# Fitting an antibody Fv to a DUF1508 domain-containing protein

A surface that mixes aromatic rings with charged and polar groups poses a double problem: a binder must cover the nonpolar parts while replacing the hydrogen bonds that polar atoms give up when they leave water. The site examined here, on a DUF1508 domain-containing protein from Gammaproteobacteria, spread such a mixture over helices, strands and loops. All structures and binding effects described here were computed, and none was measured in an experiment.

Target sequence: MKVIDSKNWAWYLFEHEGSLYLDANCNMSAFGYTYMIKLNEVEQQQYKSGGRDYLNKLAHDIHYSVPIAKGTTSIYKDRGVSKDLSALATEAVKTWREGTNFS

Starting antibody Fv: VH: EVQLVQSGAEVKKPGASVKVSCKASGYTFTFYDIHWVRQAPGQGLEWIGGILPAVSIGYYRRKFQGRVTMTADTSTSTVYMELSSLRSEDTAVYYCARDVGDDYIIPGAFAYWGQGTLVTVSS VL: DVQVTQSPSSLSASVGDRVTITCRSSQSLTDPYYDIEVSWYLHKPGKAPQLLIYDNSNRASGVPDRFSGSGSGTDFTLTISSLQPEDFATYYCLQLAYSGLTFGQGTKVEIK

Structure prediction before any mutation:
Amino acid sequence: MKVIDSKNWAWYLFEHEGSLYLDANCNMSAFGYTYMIKLNEVEQQQYKSGGRDYLNKLAHDIHYSVPIAKGTTSIYKDRGVSKDLSALATEAVKTWREGTNFS
Amino acid sequence: EVQLVQSGAEVKKPGASVKVSCKASGYTFTFYDIHWVRQAPGQGLEWIGGILPAVSIGYYRRKFQGRVTMTADTSTSTVYMELSSLRSEDTAVYYCARDVGDDYIIPGAFAYWGQGTLVTVSS
Amino acid sequence: DVQVTQSPSSLSASVGDRVTITCRSSQSLTDPYYDIEVSWYLHKPGKAPQLLIYDNSNRASGVPDRFSGSGSGTDFTLTISSLQPEDFATYYCLQLAYSGLTFGQGTKVEIK
Repeated sequence: MKVIDSKNWAWYLFEHEGSLYLDANCNMSAFGYTYMIKLNEVEQQQYKSGGRDYLNKLAHDIHYSVPIAKGTTSIYKDRGVSKDLSALATEAVKTWREGTNFS
Repeated sequence: EVQLVQSGAEVKKPGASVKVSCKASGYTFTFYDIHWVRQAPGQGLEWIGGILPAVSIGYYRRKFQGRVTMTADTSTSTVYMELSSLRSEDTAVYYCARDVGDDYIIPGAFAYWGQGTLVTVSS
Repeated sequence: DVQVTQSPSSLSASVGDRVTITCRSSQSLTDPYYDIEVSWYLHKPGKAPQLLIYDNSNRASGVPDRFSGSGSGTDFTLTISSLQPEDFATYYCLQLAYSGLTFGQGTKVEIK
């Protein structure tokens, strides 16, 4: 899993086995979580045309829909990735930030 | 277009509680956090906490944990901040504020502010 | 526990002067995912604070280009390239870090 792009306090974009994954920051300073989804075909097309502006909007929509809330109406509630992929994302971020700190 | 309108000034005695309201308009209420900031006389700005309105979940600076509660009423687009066990050092102007940006979160970038509410705590 | 220190705490300046205000975090630990960032505010008595700079360096809508922000890590700077009569005010940085949101103590900019 490889970091492709990020926005501070908003999201990380990953590539893994030919697919794109967006990890949205749902953290509100003292409380929160991150929520990673695999981009579907429509979302990938929207990213190709809209770039980072589209990712900003997608991360915002995930966050404010509150996909992990009890009784949530979020359209993302069943799109959270597995623990194994989340762990790969965590390691990819760690490696990427170590490289950025030396550049 | 974005407006935050706060409730009026309050005078309280030590040990009492105060509940300040912040009514939002001109945007989708559940899409942005509301934060609370105060300024005591002769002091700087102090962040108290914020609230995620869609689920009425507040988050607070550690200093205020146990004394502050924030709630939201989505039917009236209104946030409330309640501060309990008031002391004279809680005398301040209290502001509600919203984050900047139309379509995404930028935490801690407050572009829109209420007019302020003076809370006076006197014995 | 987190302290955000502005320097100087106050200064006297004349119209046309270049003013530099710094904002430093006492927090040595960074979030494993995200970097510390700041926003800058102008505050006059009897008025709500006004956002000047967000995300370290982005000017808010309607803010003149004489205001600029820079910095990274734990050290951040607001610069006013040529001070105007309306710029005499108190300036605050607001830091976003893992520990949450913290205002600096303020920098009062007064007429010399």

Numbering is sequential along each chain and follows no antibody scheme. Binder residues carry the prefix VH or VL, and residues without one belong to the target.

In the starting model, the VH loops lay against the helix bearing N56, H60 and Y64 and reached M28, S29 and V66. The first VL loop, CDR-L1, met N8, W9, Y12 and N25, along with T90, V93 and R97 on another helix. Each design was made from and compared with the parent sequence, meaning the best variant up to that point.

## 1. VH Y32H

With VH Y32H in CDR-H1, predicted binding was stronger. The tyrosine had only grazed H60 and Y64, and the smaller histidine grazed Y64 alone. Elsewhere, VH Y104 gained a hydrogen bond to N56. With so little direct contact, the benefit may have come from an adjustment of neighboring loops. This design became the parent sequence.

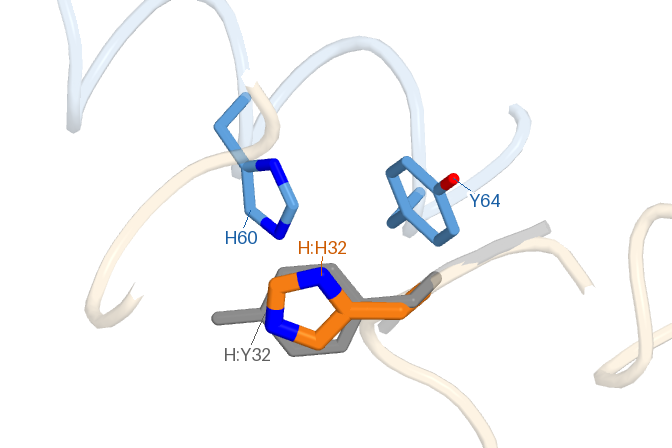
VH Y32H is shown beside target H60 and Y64, with the old side chain in gray, the new one in orange and target residues in blue. Only one of the repeated predictions is pictured each time, with dashes for its possible hydrogen bonds; the discussion ignores those that don't recur across predictions.

## 2. VL Y33E

The CDR-L1 substitution VL Y33E was computed to be unfavorable. The tyrosine had rested against Y12, T90 and V93, with a hydrogen bond to T90 and backbone hydrogen bonds to Y12 and R97. Glutamate held no lasting contact, and the binder shifted, bringing VH W47 against W9 while VH D33 lost its backbone hydrogen bond to Y64. A carboxylate is costly to remove from water and probably suited this largely nonpolar patch poorly. The parent sequence was kept.

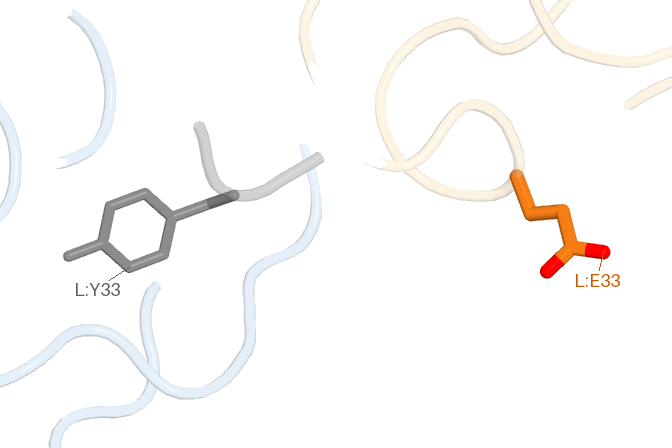
VL Y33E is shown with the old binder laid onto the new pose and no target residue close enough to be drawn.

## 3. VH L52T and VL L96D

The design combining VH L52T and VL L96D was predicted to bind far more weakly. In the parent sequence, VH L52 lay against Y64 and VL L96 against W9, each pairing a leucine with an aromatic ring. The variant could not be placed reliably, so its contacts were unknown. Shrinking one leucine and putting a charge in place of the other plausibly removed useful nonpolar contact, but the effects could not be separated. Neither substitution was retained.

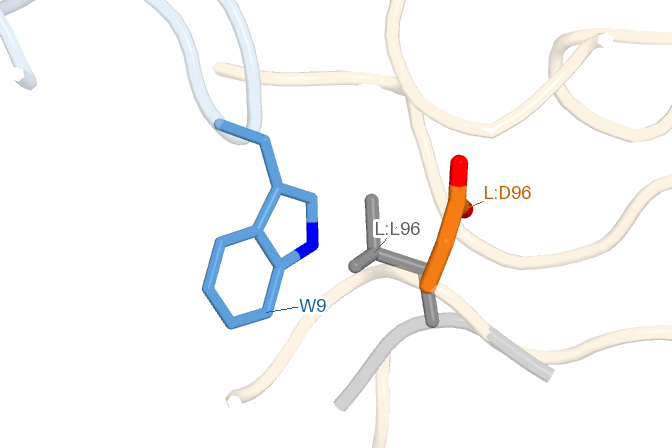
VL L96D is shown beside target W9, with the variant laid onto the earlier design's pose.

## 4. VL P32S

VL P32S left predicted binding about the same. Serine preserved the proline's backbone hydrogen bond to R97, an interaction that requires no particular side chain. The adjacent VL Y33 gained a hydrogen bond to D23 but lost its contacts with T90 and its backbone bond to R97. The proline ring therefore seemed dispensable, although serine offered no advantage and was not carried forward.

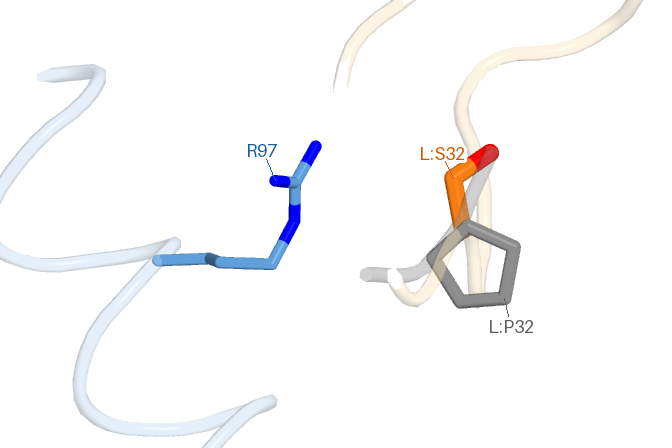
VL P32S is shown with target R97.

## 5. VH I106T

In CDR-H3, VH I106T was favored by the calculation. Neither residue touched the target consistently. The neighboring VH I105, however, gained contact with A10, A59 and H63, while hydrogen bonds from VH D33 to Y64 and from VH Y104 to N56 were lost. The smaller, more polar threonine may have let the loop settle differently, though these mixed changes did not clearly explain the gain. The substitution entered the parent sequence.

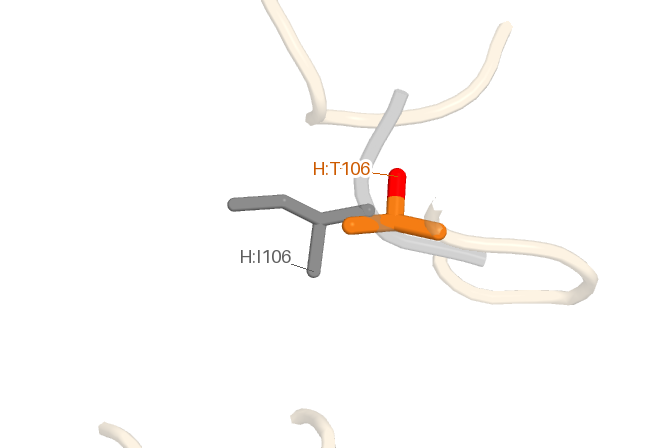
VH I106T is shown with no target residue near enough to be drawn.

## 6. VH H32Y and VH Y59F

Together, VH H32Y and VH Y59F were inferior by the score. The restored tyrosine at VH 32 brushed H60 and Y64, as the histidine did in this parent sequence, and phenylalanine at VH 59 kept the contact with M28. Nearby, VH I105 left H63 for K7 and N56. Undoing the favorable substitution of design 1 could account for the result, so the loss of the VH Y59 hydroxyl was not shown to be harmful. Both substitutions were dropped.

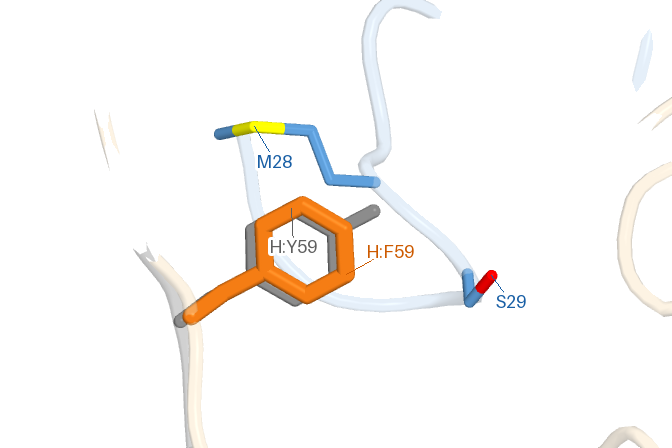
VH Y59F is shown with target M28 and S29.

## 7. VH Y59H and VL Y33I

With VH Y59H and VL Y33I, predicted binding was much weaker. VH Y59 had covered M28, and VL Y33 had joined Y12 to the helix carrying T90, V93 and R97. No dependable pose emerged for the variant. Isoleucine is nonpolar but lacks a broad, flat face, and histidine offers methionine a smaller, more polar ring. Either could have contributed, and the parent sequence stayed as it was.

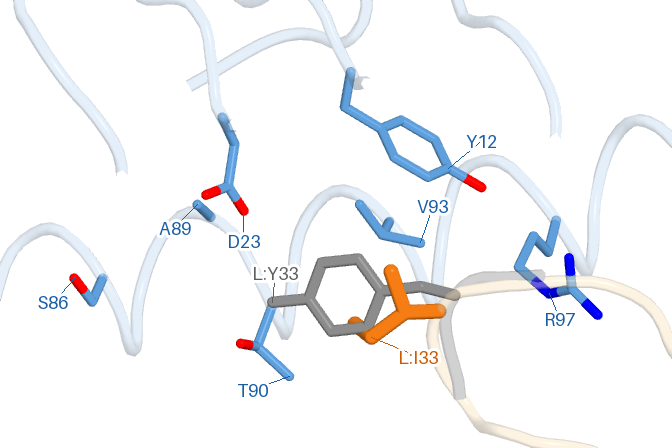
VL Y33I is shown among target residues including Y12, T90, V93 and R97.

## 8. VL P32A and VL Y33W

The design carrying VL P32A and VL Y33W was predicted to bind more tightly. Alanine maintained the backbone hydrogen bond to R97. Tryptophan gave up the tyrosine's hydrogen bond to T90 but kept the backbone bonds and the contacts with Y12, T90 and V93, and it extended to F14 and A89. In addition, VL E37 gained a hydrogen bond to N8, and VL Y98 came against W9.

Fuller coverage of the nonpolar patch by the larger indole ring was a likely explanation, although the tryptophan was not tested without the alanine. Both were carried forward.

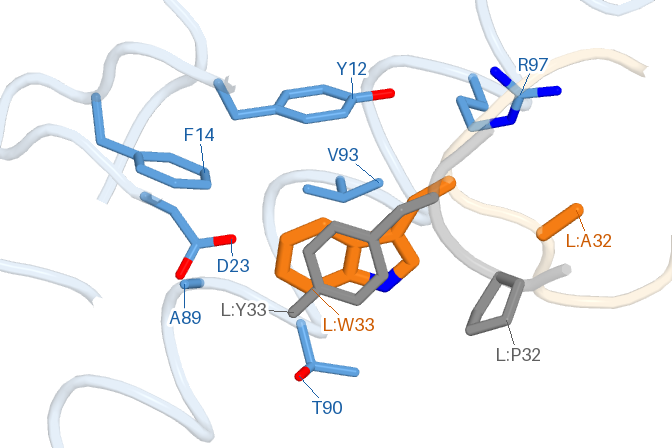
VL Y33W and VL P32A are shown with target Y12, F14, D23, A89, T90, V93 and R97.

## 9. VL W33E

VL W33E was disfavored by the calculation. Glutamate retained the backbone hydrogen bonds to Y12 and R97 but lost the ring's packing against Y12, F14, A89, T90 and V93, and VL Y98 withdrew from W9. Because the backbone bonds survived here, unlike in design 2, the comparison pointed more directly to the side chain. Even with R97 nearby, a negative charge apparently could not replace aromatic surface. The tryptophan stayed.

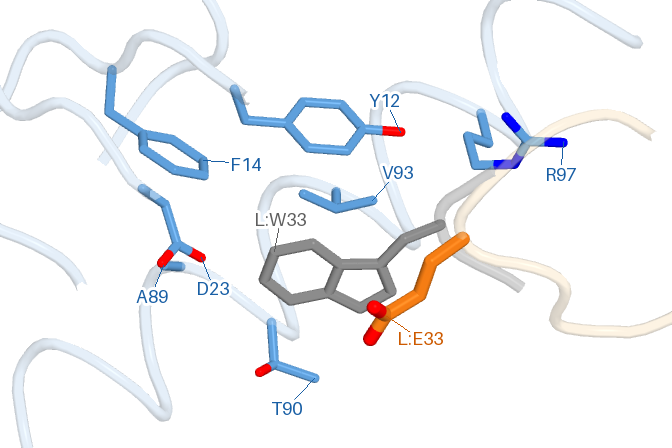
VL W33E is shown with target residues including Y12, F14, A89, T90, V93 and R97.

## 10. VH P107S and VL Y98S

The pair VH P107S and VL Y98S, in CDR-H3 and CDR-L3, was superior by the score. Both original residues had pressed against W9. Afterward, VH S107 made no persistent contact, and VL S98 only skimmed W9 and A30. VH D33 gained packing against Y64, while VH I105 lost it against H60. These contacts did not explain the improvement; relief of crowding around W9 was one possibility. Both serines joined the parent sequence.

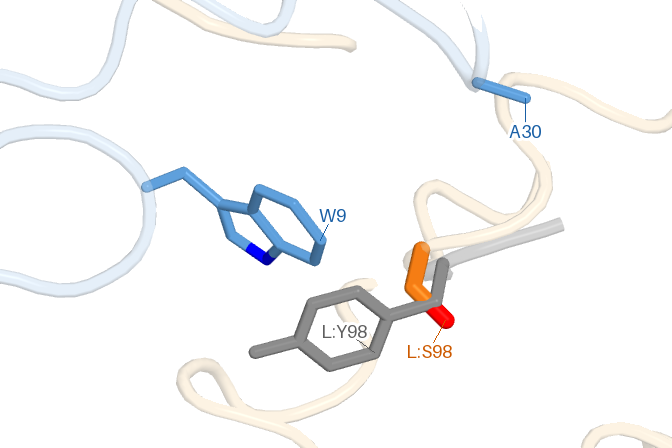
VL Y98S is shown with target W9 and A30.

## 11. VL Y34L and VL D35N

VL Y34L with VL D35N was computed to be highly unfavorable. The tyrosine had spanned N8, W9, Y12 and N25, whereas leucine reached only W9. Asparagine kept the aspartate's backbone hydrogen bonds to N8 and W9, but its neutral amide reduced the salt bridge with R97 to a hydrogen bond. VL A32 also lost its backbone bond to R97. Reduced coverage and the missing charge pair probably both mattered, in unknown proportions. The design was set aside.

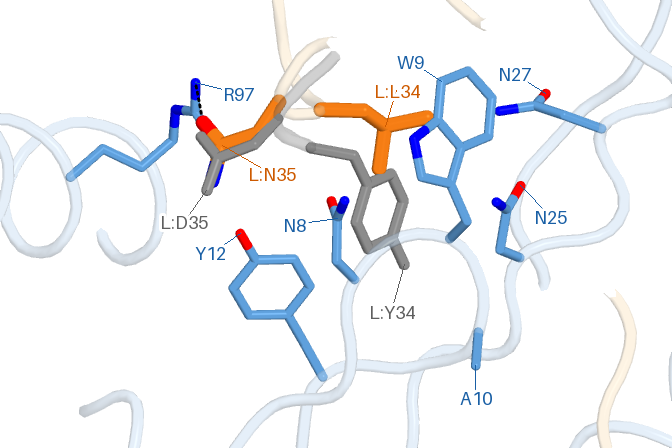
VL Y34L and VL D35N are shown with target residues including N8, W9, Y12, N25 and R97.

## 12. VH D33N

After VH D33N in CDR-H1, predicted binding was weaker. Aspartate had lain against Y64 and formed both backbone and side-chain hydrogen bonds with it, and asparagine kept only the side-chain bond. New contacts elsewhere, including a salt bridge from VH D103 to K7, did not make up the difference. Since the two residues are nearly equal in size, the result suggested that a carboxylate, the stronger hydrogen-bond acceptor, was the better partner for Y64. Aspartate was retained.

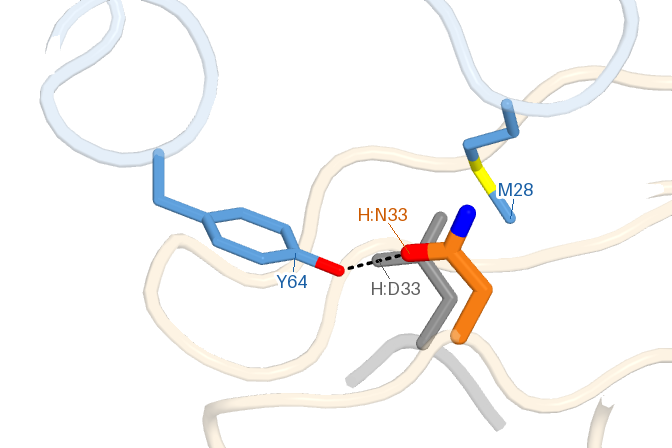
VH D33N is shown with target M28 and Y64.

## 13. VH Y59L and VH Y104L

The design with VH Y59L and VH Y104L was predicted to bind more weakly. VH L59 stayed on M28 and exchanged S29 for the target's F31, while VH L104 kept K57 and H60 and added N56. Contact thus persisted at both sites and gave no evident reason for the decline. Aromatic rings may have fitted methionine, lysine and histidine better than branched aliphatic groups did, but neither position was tested alone. Both tyrosines remained.

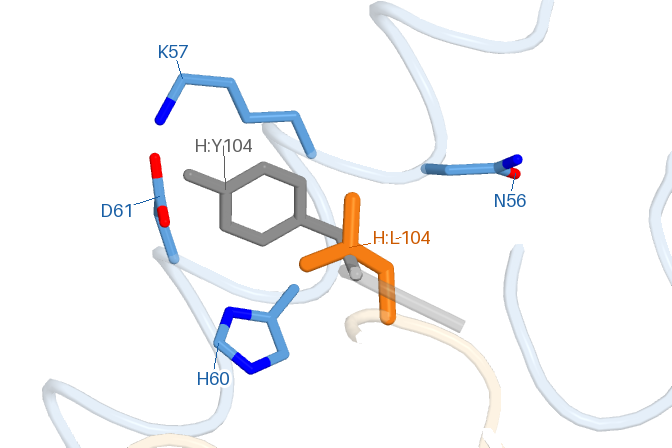
VH Y104L is shown with target N56, K57, H60 and D61.

## 14. VL A97D

In CDR-L3, VL A97D was inferior by the score. Alanine and aspartate each made only glancing contact with W9, but the variant lost the contacts of VH I105 with K7 and of VL W33 with D23. A carboxylate at the edge of the indole may have been partly shielded from water without gaining a partner, or it may have disturbed adjacent loops. The substitution was not kept.

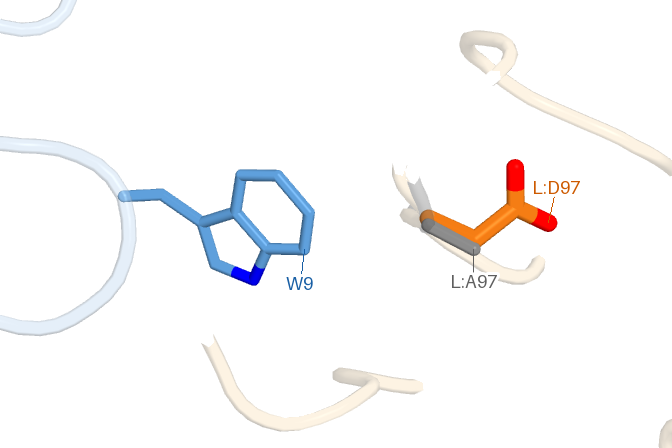
VL A97D is shown beside target W9.

## 15. VH F31N and VL A97S

VH F31N with VL A97S was computed to be roughly neutral. Asparagine reproduced both the phenylalanine's packing against H60 and its backbone hydrogen bond, suggesting that a ring was unnecessary there. Serine, like alanine, lightly touched W9. Read beside design 14, this suggested that VL 97 accepted a small neutral residue more readily than a charged one, although opposing effects within the pair could not be excluded. The parent sequence was unchanged.

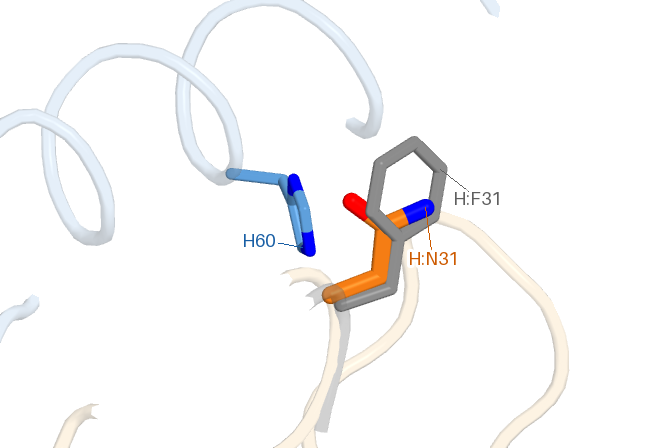
VH F31N is shown beside target H60.

## 16. VH T106F and VL Y34M

The combination of VH T106F and VL Y34M was strongly disfavored by the calculation. VH T106 lay against Y64 in this parent sequence, whereas phenylalanine met W9 instead. Methionine at VL 34 kept N8, W9 and Y12 but lost N25. VH I105 also parted from K7, and VL W33 from D23. As in design 11, a large decline accompanied the removal of VL Y34, but added bulk at VH 106 could also have been responsible, given the preference for threonine in design 5. Neither substitution was adopted.

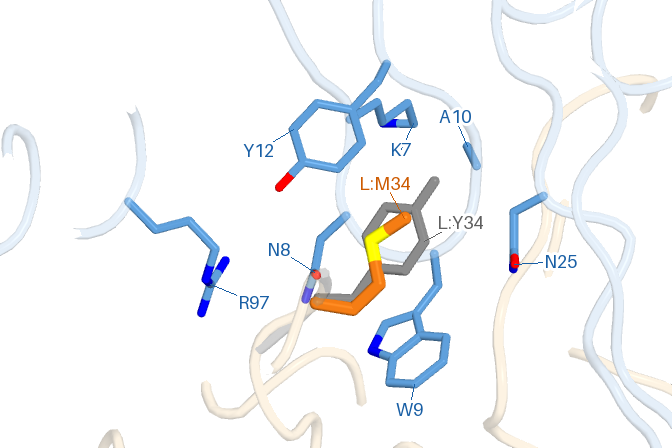
VL Y34M is shown with target residues including N8, W9, Y12 and N25.

## What the target asked of a binder

Design 10 was the best overall and was predicted to bind far more tightly than the starting Fv. It carried VH Y32H, VH I106T and VH P107S, together with VL P32A, VL Y33W and VL Y98S.

Final sequence: VH: EVQLVQSGAEVKKPGASVKVSCKASGYTFTFHDIHWVRQAPGQGLEWIGGILPAVSIGYYRRKFQGRVTMTADTSTSTVYMELSSLRSEDTAVYYCARDVGDDYITSGAFAYWGQGTLVTVSS VL: DVQVTQSPSSLSASVGDRVTITCRSSQSLTDAWYDIEVSWYLHKPGKAPQLLIYDNSNRASGVPDRFSGSGSGTDFTLTISSLQPEDFATYYCLQLASSGLTFGQGTKVEIK

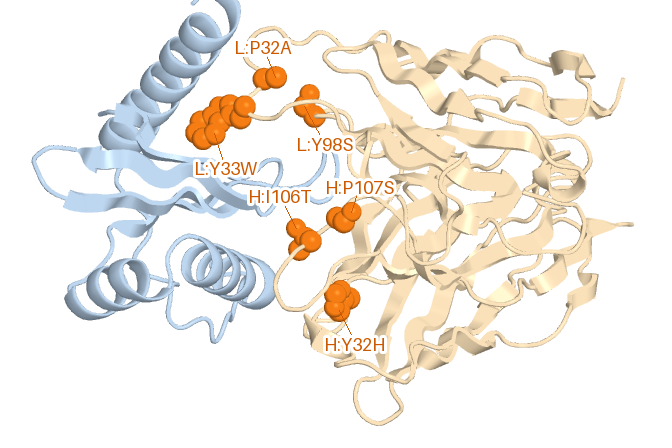
The whole final complex is shown with the target in pale blue, the binder in pale orange and the side chains that differ from the start as orange spheres.

The predictions favored a CDR-L1 with two aromatic residues followed by an acid. Tryptophan at VL 33 covered the patch formed by Y12, F14, A89, T90 and V93, tyrosine at VL 34 spanned N8, W9, Y12 and N25, and aspartate at VL 35 paired with R97. Backbone hydrogen bonds tied this loop to the target, while VL E37 and VL L96 lay against W9.

On the VH side, the predictions favored aspartate at VH 33 facing Y64 and, judged as a pair, tyrosines at VH 59 near M28 and VH 104 near K57 and H60. Smaller or more polar residues were preferred at positions of limited contact: histidine at VH 32, threonine at VH 106 and serines jointly at VH 107 and VL 98. VH 31 and VL 32, whose backbone bonds survived substitution, appeared tolerant.

The calculations argued against an acid at VL 33 or VL 97 and against neutralizing VH D33. With less certainty, because the substitutions came in pairs, they also argued against an acid at VL 96, a smaller residue at VH 52, a bulky ring at VH 106, and the loss of the CDR-L1 rings or the VL D35 charge. In these designs, negative charge was favored where it had a specific partner, and aromatic surface where the target offered a broad patch to cover.